The target was a heme-binding protein from Cloacibacillus porcorum.

Target sequence: MAINLEKALQIMTRARLASEKMGVLMSFAIFNDKQDLILFMRMDGSSGESVRLAQLKALTCLKLCENTDNLAYLVNKENGVLRGIRYDNAISLIGGGKLICDNGTIIGAIGVSGGSETQDIEVAAAALVS

Starting minibinder sequence: MDEEKEKRKKILRNRYQKQVKVLVELFKEYGDQSEEDKEKFVEDIIEYYEDIYGDEVDAEELLDLEEILRERLYN

Predicted starting complex, target first:
């Protein structure tokens, strides 16, 4: 089962409200499990970098089947061989990407960017609370 | 053994097979390819799964993960 536009709109509404409550301007991207863009939303005044990173975070979740804040743990490990690898043209290992699941099955992912890493993670988490 | 536990193990295995593929590709592109760093990479990945997944992954799954990881790393 893949995420559809109706569910994506519900998630985006919660994401925008959470970002507004926090007082931070963000960009949000939702992709389905086939890595197709379903919905993109940019708050007025959010940075141009947030547009790119929101999409990259969501795609990274799908490519690695994991939330980006969990993956960030791996690349921030002191003395680890992957330390310092944060992103390239294809992936971002910065928190703010989360898998969207239905009964344990990945149906899509959301990416959130524009605040601090912690703020992006909190907004992404709030967007997925039903 | 119940069906729910076996279904969960299969789902988890499908996930870490995909994850290992990408993580090995990142290491091969950006990491030092010495034997010391290859072994450290394996240790880092196993520790990551223990830390992130905790009780959701058992010893049998960690051994399977290591086997898959080594197969991709040394091919």

All structures and effects on binding came from computational prediction, not measurement.

## Round 1: Asp37Trp

Asp37, in binder helix 2, rested against target Val81. Asp37Trp was predicted to leave binding essentially unchanged, so the starting design remained the template. Tryptophan touched the same valine, its large ring finding no additional partner.

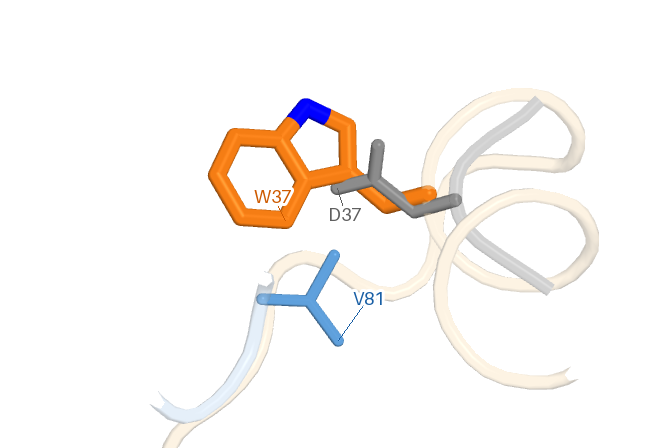
Asp37Trp beside target Val81, with the old side chain in gray, the new one in orange and target residues in blue. Here and below, any dashes link polar atoms that lie close in one sampled model; the discussion ignores those that don't recur across predictions.

## Round 2: Lys21Val

Lys21, in binder helix 1, had no persistent target contact. Lys21Val was neutral in the prediction and was not kept. Valine also stayed clear of the target, which probably explained the indifference.

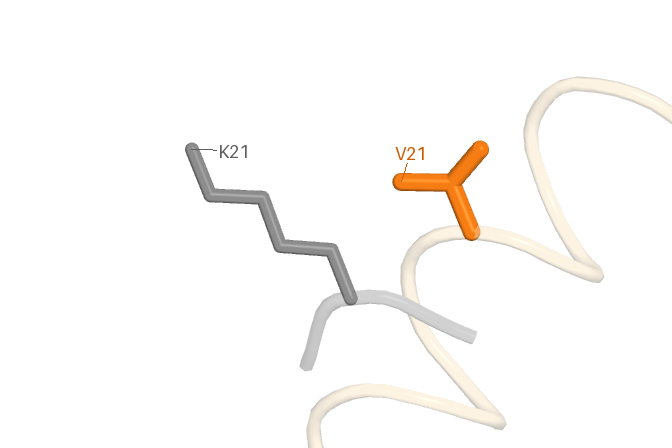
Lys21Val, with no target residue near enough to draw.

## Round 3: Tyr48Leu

Tyr48, in binder helix 2, lay against target Asn70, Tyr73 and Leu74. Tyr48Leu made little predicted difference and was set aside. Leucine gave up Asn70 but retained the other contacts, suggesting that an aliphatic side chain could also cover this largely nonpolar patch.

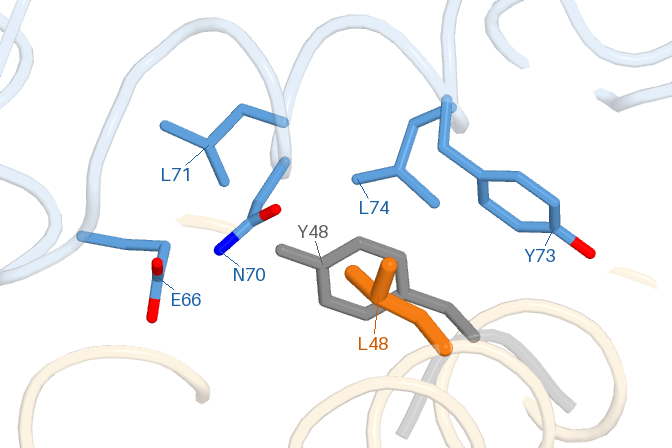
Tyr48Leu with target Glu66, Asn70, Leu71, Tyr73 and Leu74.

## Round 4: Asp37Asn and Asp44Glu

In binder helix 2, Asp37 touched target Val81, while Asp44 met target Lys77 and hydrogen-bonded to the Val81 backbone. Together, Asp37Asn and Asp44Glu were predicted to stabilize the complex, and both entered the template.

Asn37 stayed against Val81. Glu44 preserved the hydrogen bond and exchanged Lys77 for contacts with target Gly80 and Val81, while binder Glu4 and Arg8 engaged target Asn103. Longer reach at position 44 or removal of charge at 37 may have suited the Val81 loop, but the effects were not separated.

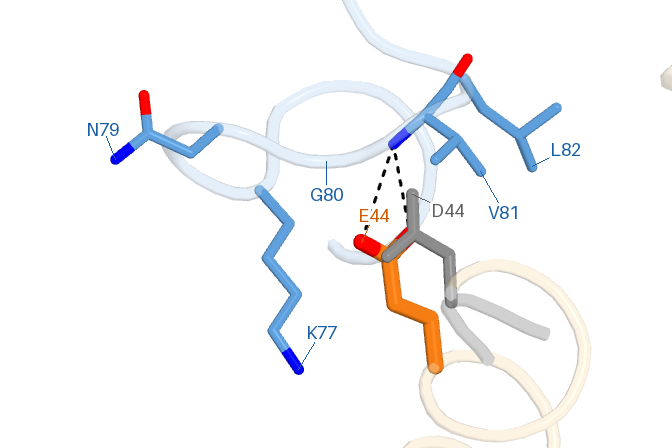
Asp44Glu with target Lys77, Asn79, Gly80, Val81 and Leu82.

## Round 5: Tyr53His

Tyr53, in binder helix 2, leaned on target Glu66 and hydrogen-bonded to it. Tyr53His gave a predicted gain and was carried forward. Histidine kept only the hydrogen bond, while binder Ile52 regained contact with target Asn70 and binder Glu4 added a backbone hydrogen bond with target Asn103. The smaller ring may have let the helix settle more closely.

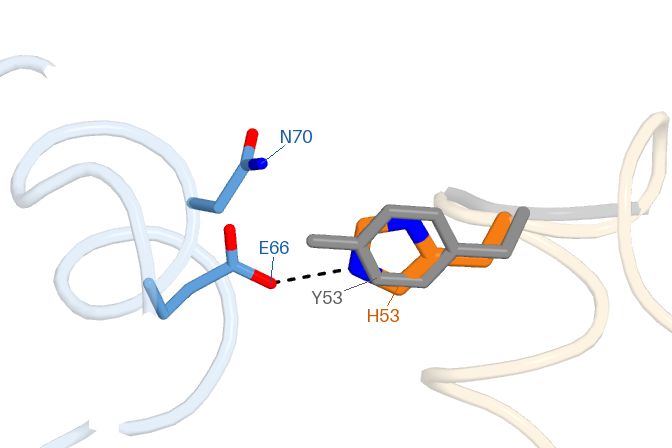
Tyr53His near target Glu66 and Asn70.

## Round 6: Arg15His

Arg15, in binder helix 1, hydrogen-bonded to the backbone of target Gly104 and lay against target Ile106. Arg15His was predicted to diminish binding sharply and was discarded. Histidine still touched Ile106 but bonded to the target Cys65 backbone instead, and binder Glu4 lost its backbone hydrogen bond with target Asn103. Arginine's length and charge probably anchored this helix better.

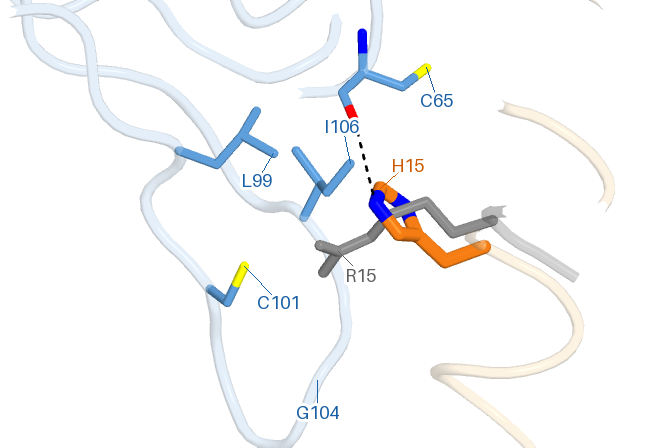
Arg15His among target Cys65, Leu99, Cys101, Gly104 and Ile106.

## Round 7: Arg8Ala and Tyr30Phe

In binder helix 1, Arg8 contacted target Asn103, and Tyr30 contacted target Ile85 and Tyr87. Combining Arg8Ala with Tyr30Phe produced a predicted loss, leaving the template as it was.

Ala8 no longer reached the target, Phe30 retained only Ile85, and binder Glu4 lost its hydrogen bonds with Asn103. Either a looser hold on that loop or the missing tyrosine hydroxyl could have been responsible.

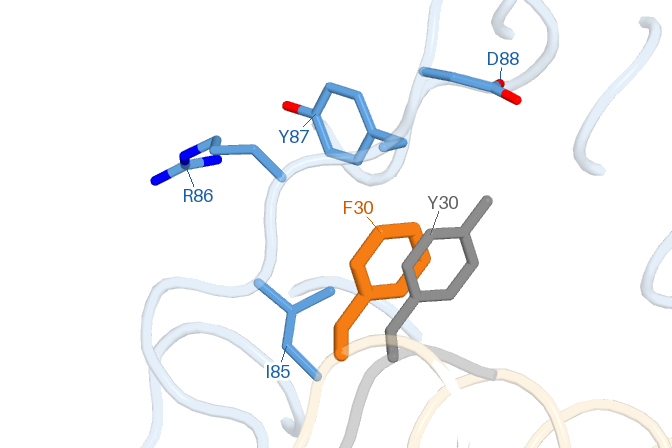
Tyr30Phe with target Ile85, Arg86, Tyr87 and Asp88.

## Round 8: Ile11Ala

Ile11, in binder helix 1, sat against target Gly104 and Thr105. Ile11Ala was predicted to boost binding and joined the template.

Alanine maintained both contacts. Binder Arg15 gained a salt bridge with target Glu66 and a hydrogen bond to the target Cys65 backbone, and binder Tyr48 also reached Glu66. Trimming the branched side chain plausibly allowed a better approach to the target.

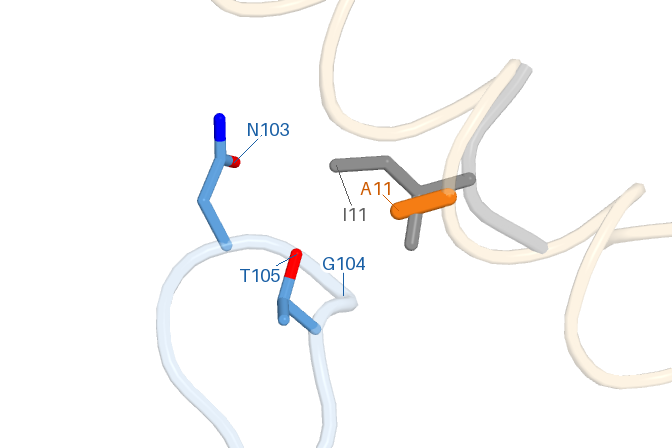
Ile11Ala beside target Asn103, Gly104 and Thr105.

## Round 9: Arg15His and Lys40Val

Binder Arg15 now touched target Ile106 alongside its bonds to Cys65 and Glu66, while Lys40, in binder helix 2, touched target Val81. Arg15His with Lys40Val was predicted to destabilize the complex, and neither was retained.

Val40 still met Val81, but His15 held only Ile106. Given round 6, the loss of arginine's polar interactions was a likely contributor, although Lys40Val was never tested alone.

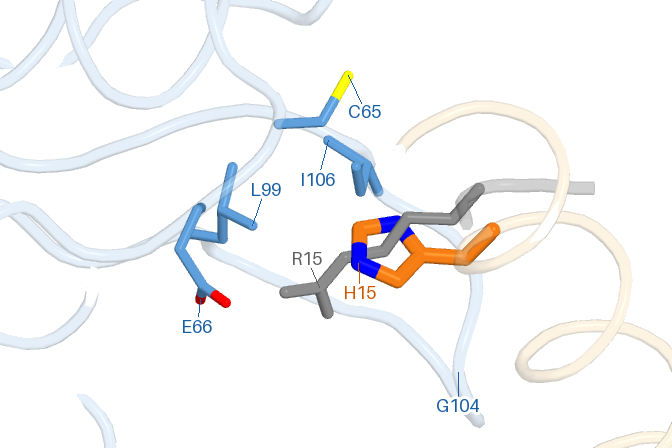
Arg15His with target Cys65, Glu66, Leu99, Gly104 and Ile106.

## Round 10: Asp51Phe

Asp51, in binder helix 2, hydrogen-bonded to target Tyr73. With Asp51Phe, predicted binding stayed about level, and the template stood. Phenylalanine lay against the tyrosine, so nonpolar contact may have compensated for the lost bond.

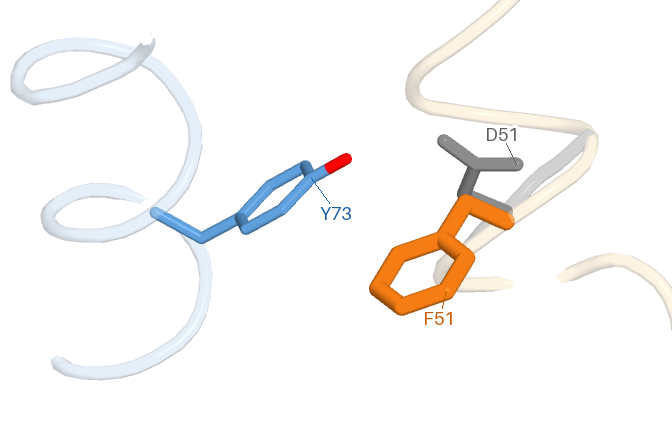
Asp51Phe next to target Tyr73.

## Round 11: Glu4Asp

Glu4, early in binder helix 1, made both backbone and side-chain hydrogen bonds with target Asn103. Glu4Asp had no appreciable predicted effect and was not adopted. The shorter aspartate kept only the backbone bond, suggesting that the side-chain bond contributed little.

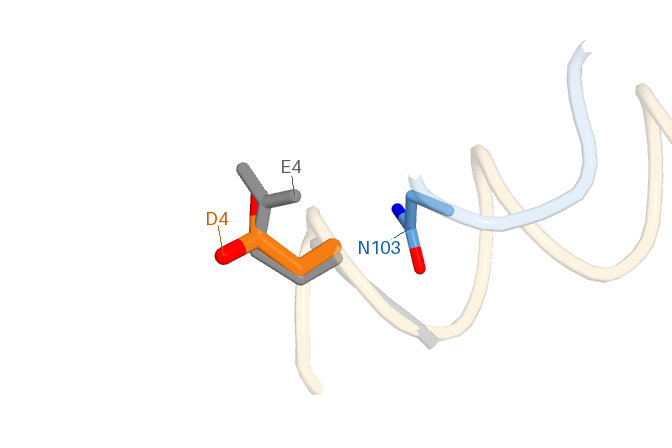
Glu4Asp next to target Asn103.

## Round 12: Arg8Glu and Val22Leu

In binder helix 1, Arg8 touched target Asn103 and Val22 touched target Leu64. A large predicted loss followed Arg8Glu and Val22Leu, and the pair was dropped.

Both new residues kept those partners, but binder Glu4 lost its backbone bond with Asn103, binder Ala11 left target Thr105, and binder Arg15 switched its hydrogen bond from target Cys65 to Gly104. Charge reversal near Glu4, extra bulk against Leu64, or both may have displaced the helix.

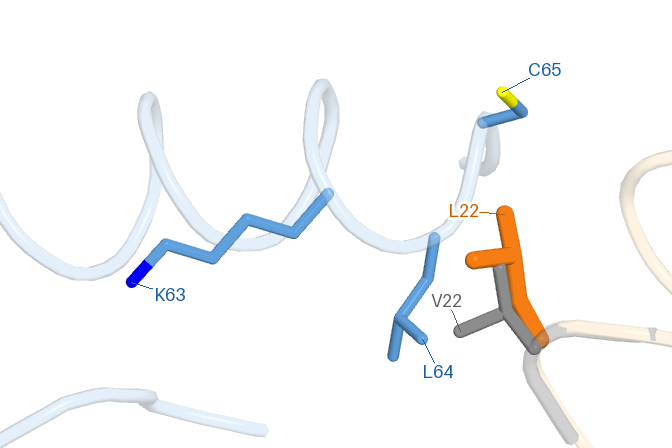
Val22Leu with target Lys63, Leu64 and Cys65.

## Round 13: Phe41Gly and Ile52Val

In binder helix 2, Phe41 covered target Val81 and Leu82, and Ile52 met target Asn70 and Tyr73. Phe41Gly with Ile52Val left predicted binding much the same and was not pursued.

Val52 preserved its contacts, whereas Gly41 merely grazed Val81 and binder Ile45 lost target Leu74. The contacts did not readily explain why removing the aromatic ring was tolerated.

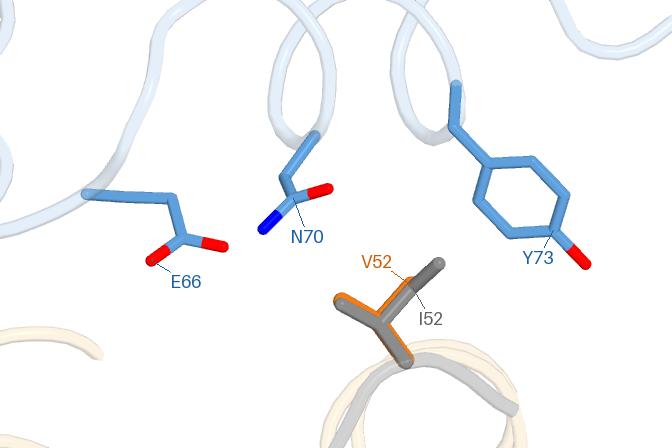
Ile52Val with target Glu66, Asn70 and Tyr73.

## Round 14: Leu26Tyr and Leu63Lys

Leu26, in binder helix 1, contacted target Leu64 and Tyr87, while Leu63, in binder helix 3, had no lasting target contact. Leu26Tyr and Leu63Lys were together predicted to stabilize the complex, and the result became the template.

Tyr26 bridged target Leu64 and Ile85, and binder Tyr30 shifted from Tyr87 toward target Gly84 and Asp88. Binder Lys63 remained away from the target. The broader ring may have covered the hydrophobic surface better, though an indirect effect of the lysine could not be excluded.

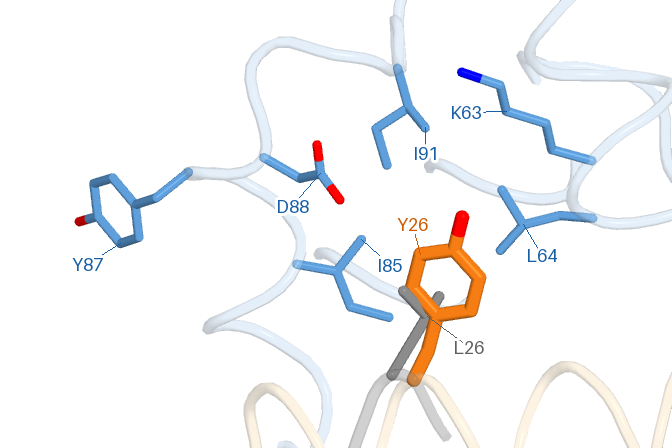
Leu26Tyr among target Lys63, Leu64, Ile85, Tyr87, Asp88 and Ile91.

## Round 15: Ile45Val

Ile45, in binder helix 2, rested on target Leu74. Ile45Val brought no clear predicted change and was not kept. Valine fell short of the target, and binder Tyr48 lost contact with target Tyr73. Binder Leu23 and Tyr48 may have covered Leu74 sufficiently.

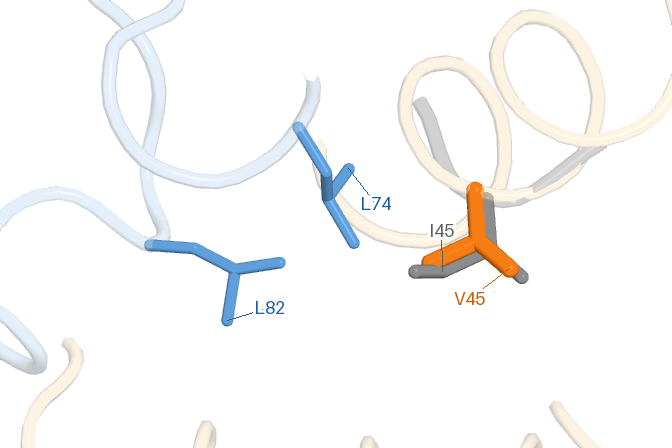
Ile45Val near target Leu74 and Leu82.

## Round 16: Gly31Thr

Gly31, in a binder loop, only brushed target Val81. Gly31Thr was predicted to be roughly neutral, so the template was unchanged. Threonine touched Val81 and hydrogen-bonded to its backbone, a benefit perhaps offset by the loss of glycine's flexibility.

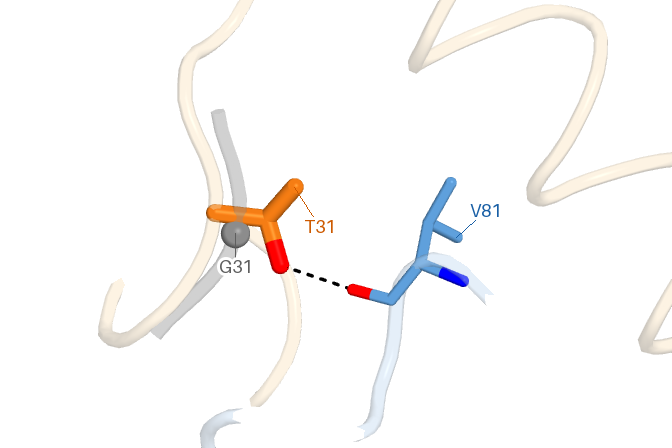
Gly31Thr beside target Val81.

## The best design and the target's preferences

The best design carried Ile11Ala, Leu26Tyr, Asp37Asn, Asp44Glu, Tyr53His and Leu63Lys. It showed a large predicted gain over the start, with a confidently modelled interface.

Final sequence: MDEEKEKRKKALRNRYQKQVKVLVEYFKEYGDQSEENKEKFVEEIIEYYEDIHGDEVDAEELKDLEEILRERLYN

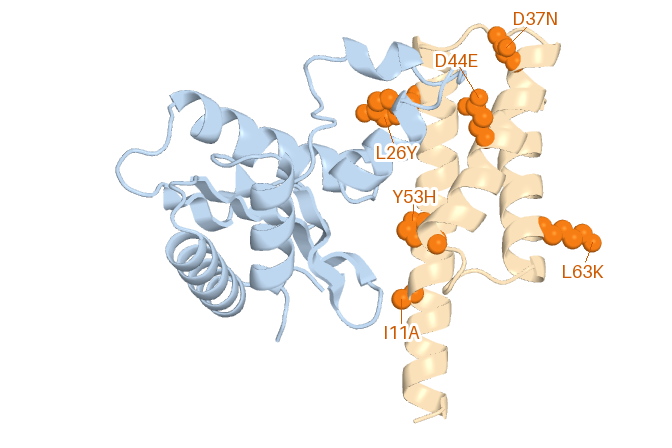
The final complex, with the target in pale blue, the binder in pale orange and side chains differing from the start as orange spheres.

In binder helix 1, the predictions favored a small residue at position 11 against target Gly104 and Thr105, and a long, positive arginine at 15 reaching target Glu66 and Ile106. Binder Leu23, Tyr26, Phe27 and Tyr30 supplied hydrophobic cover for target Leu64, Leu74, Val81, Leu82 and Ile85. In helix 2, a compact hydrogen-bonding histidine was favored at 53, facing target Glu66, and Glu44 bonded to the target Val81 backbone. Support for Glu44 and Tyr26 came only from paired mutations.

The predictions argued against histidine at binder position 15, and against replacing Arg8 together with either Tyr30Phe or Val22Leu. Larger side chains at binder positions 31, 37 and 51 offered no predicted advantage, so preserving the fit of helix 1 appeared more valuable than adding bulk there.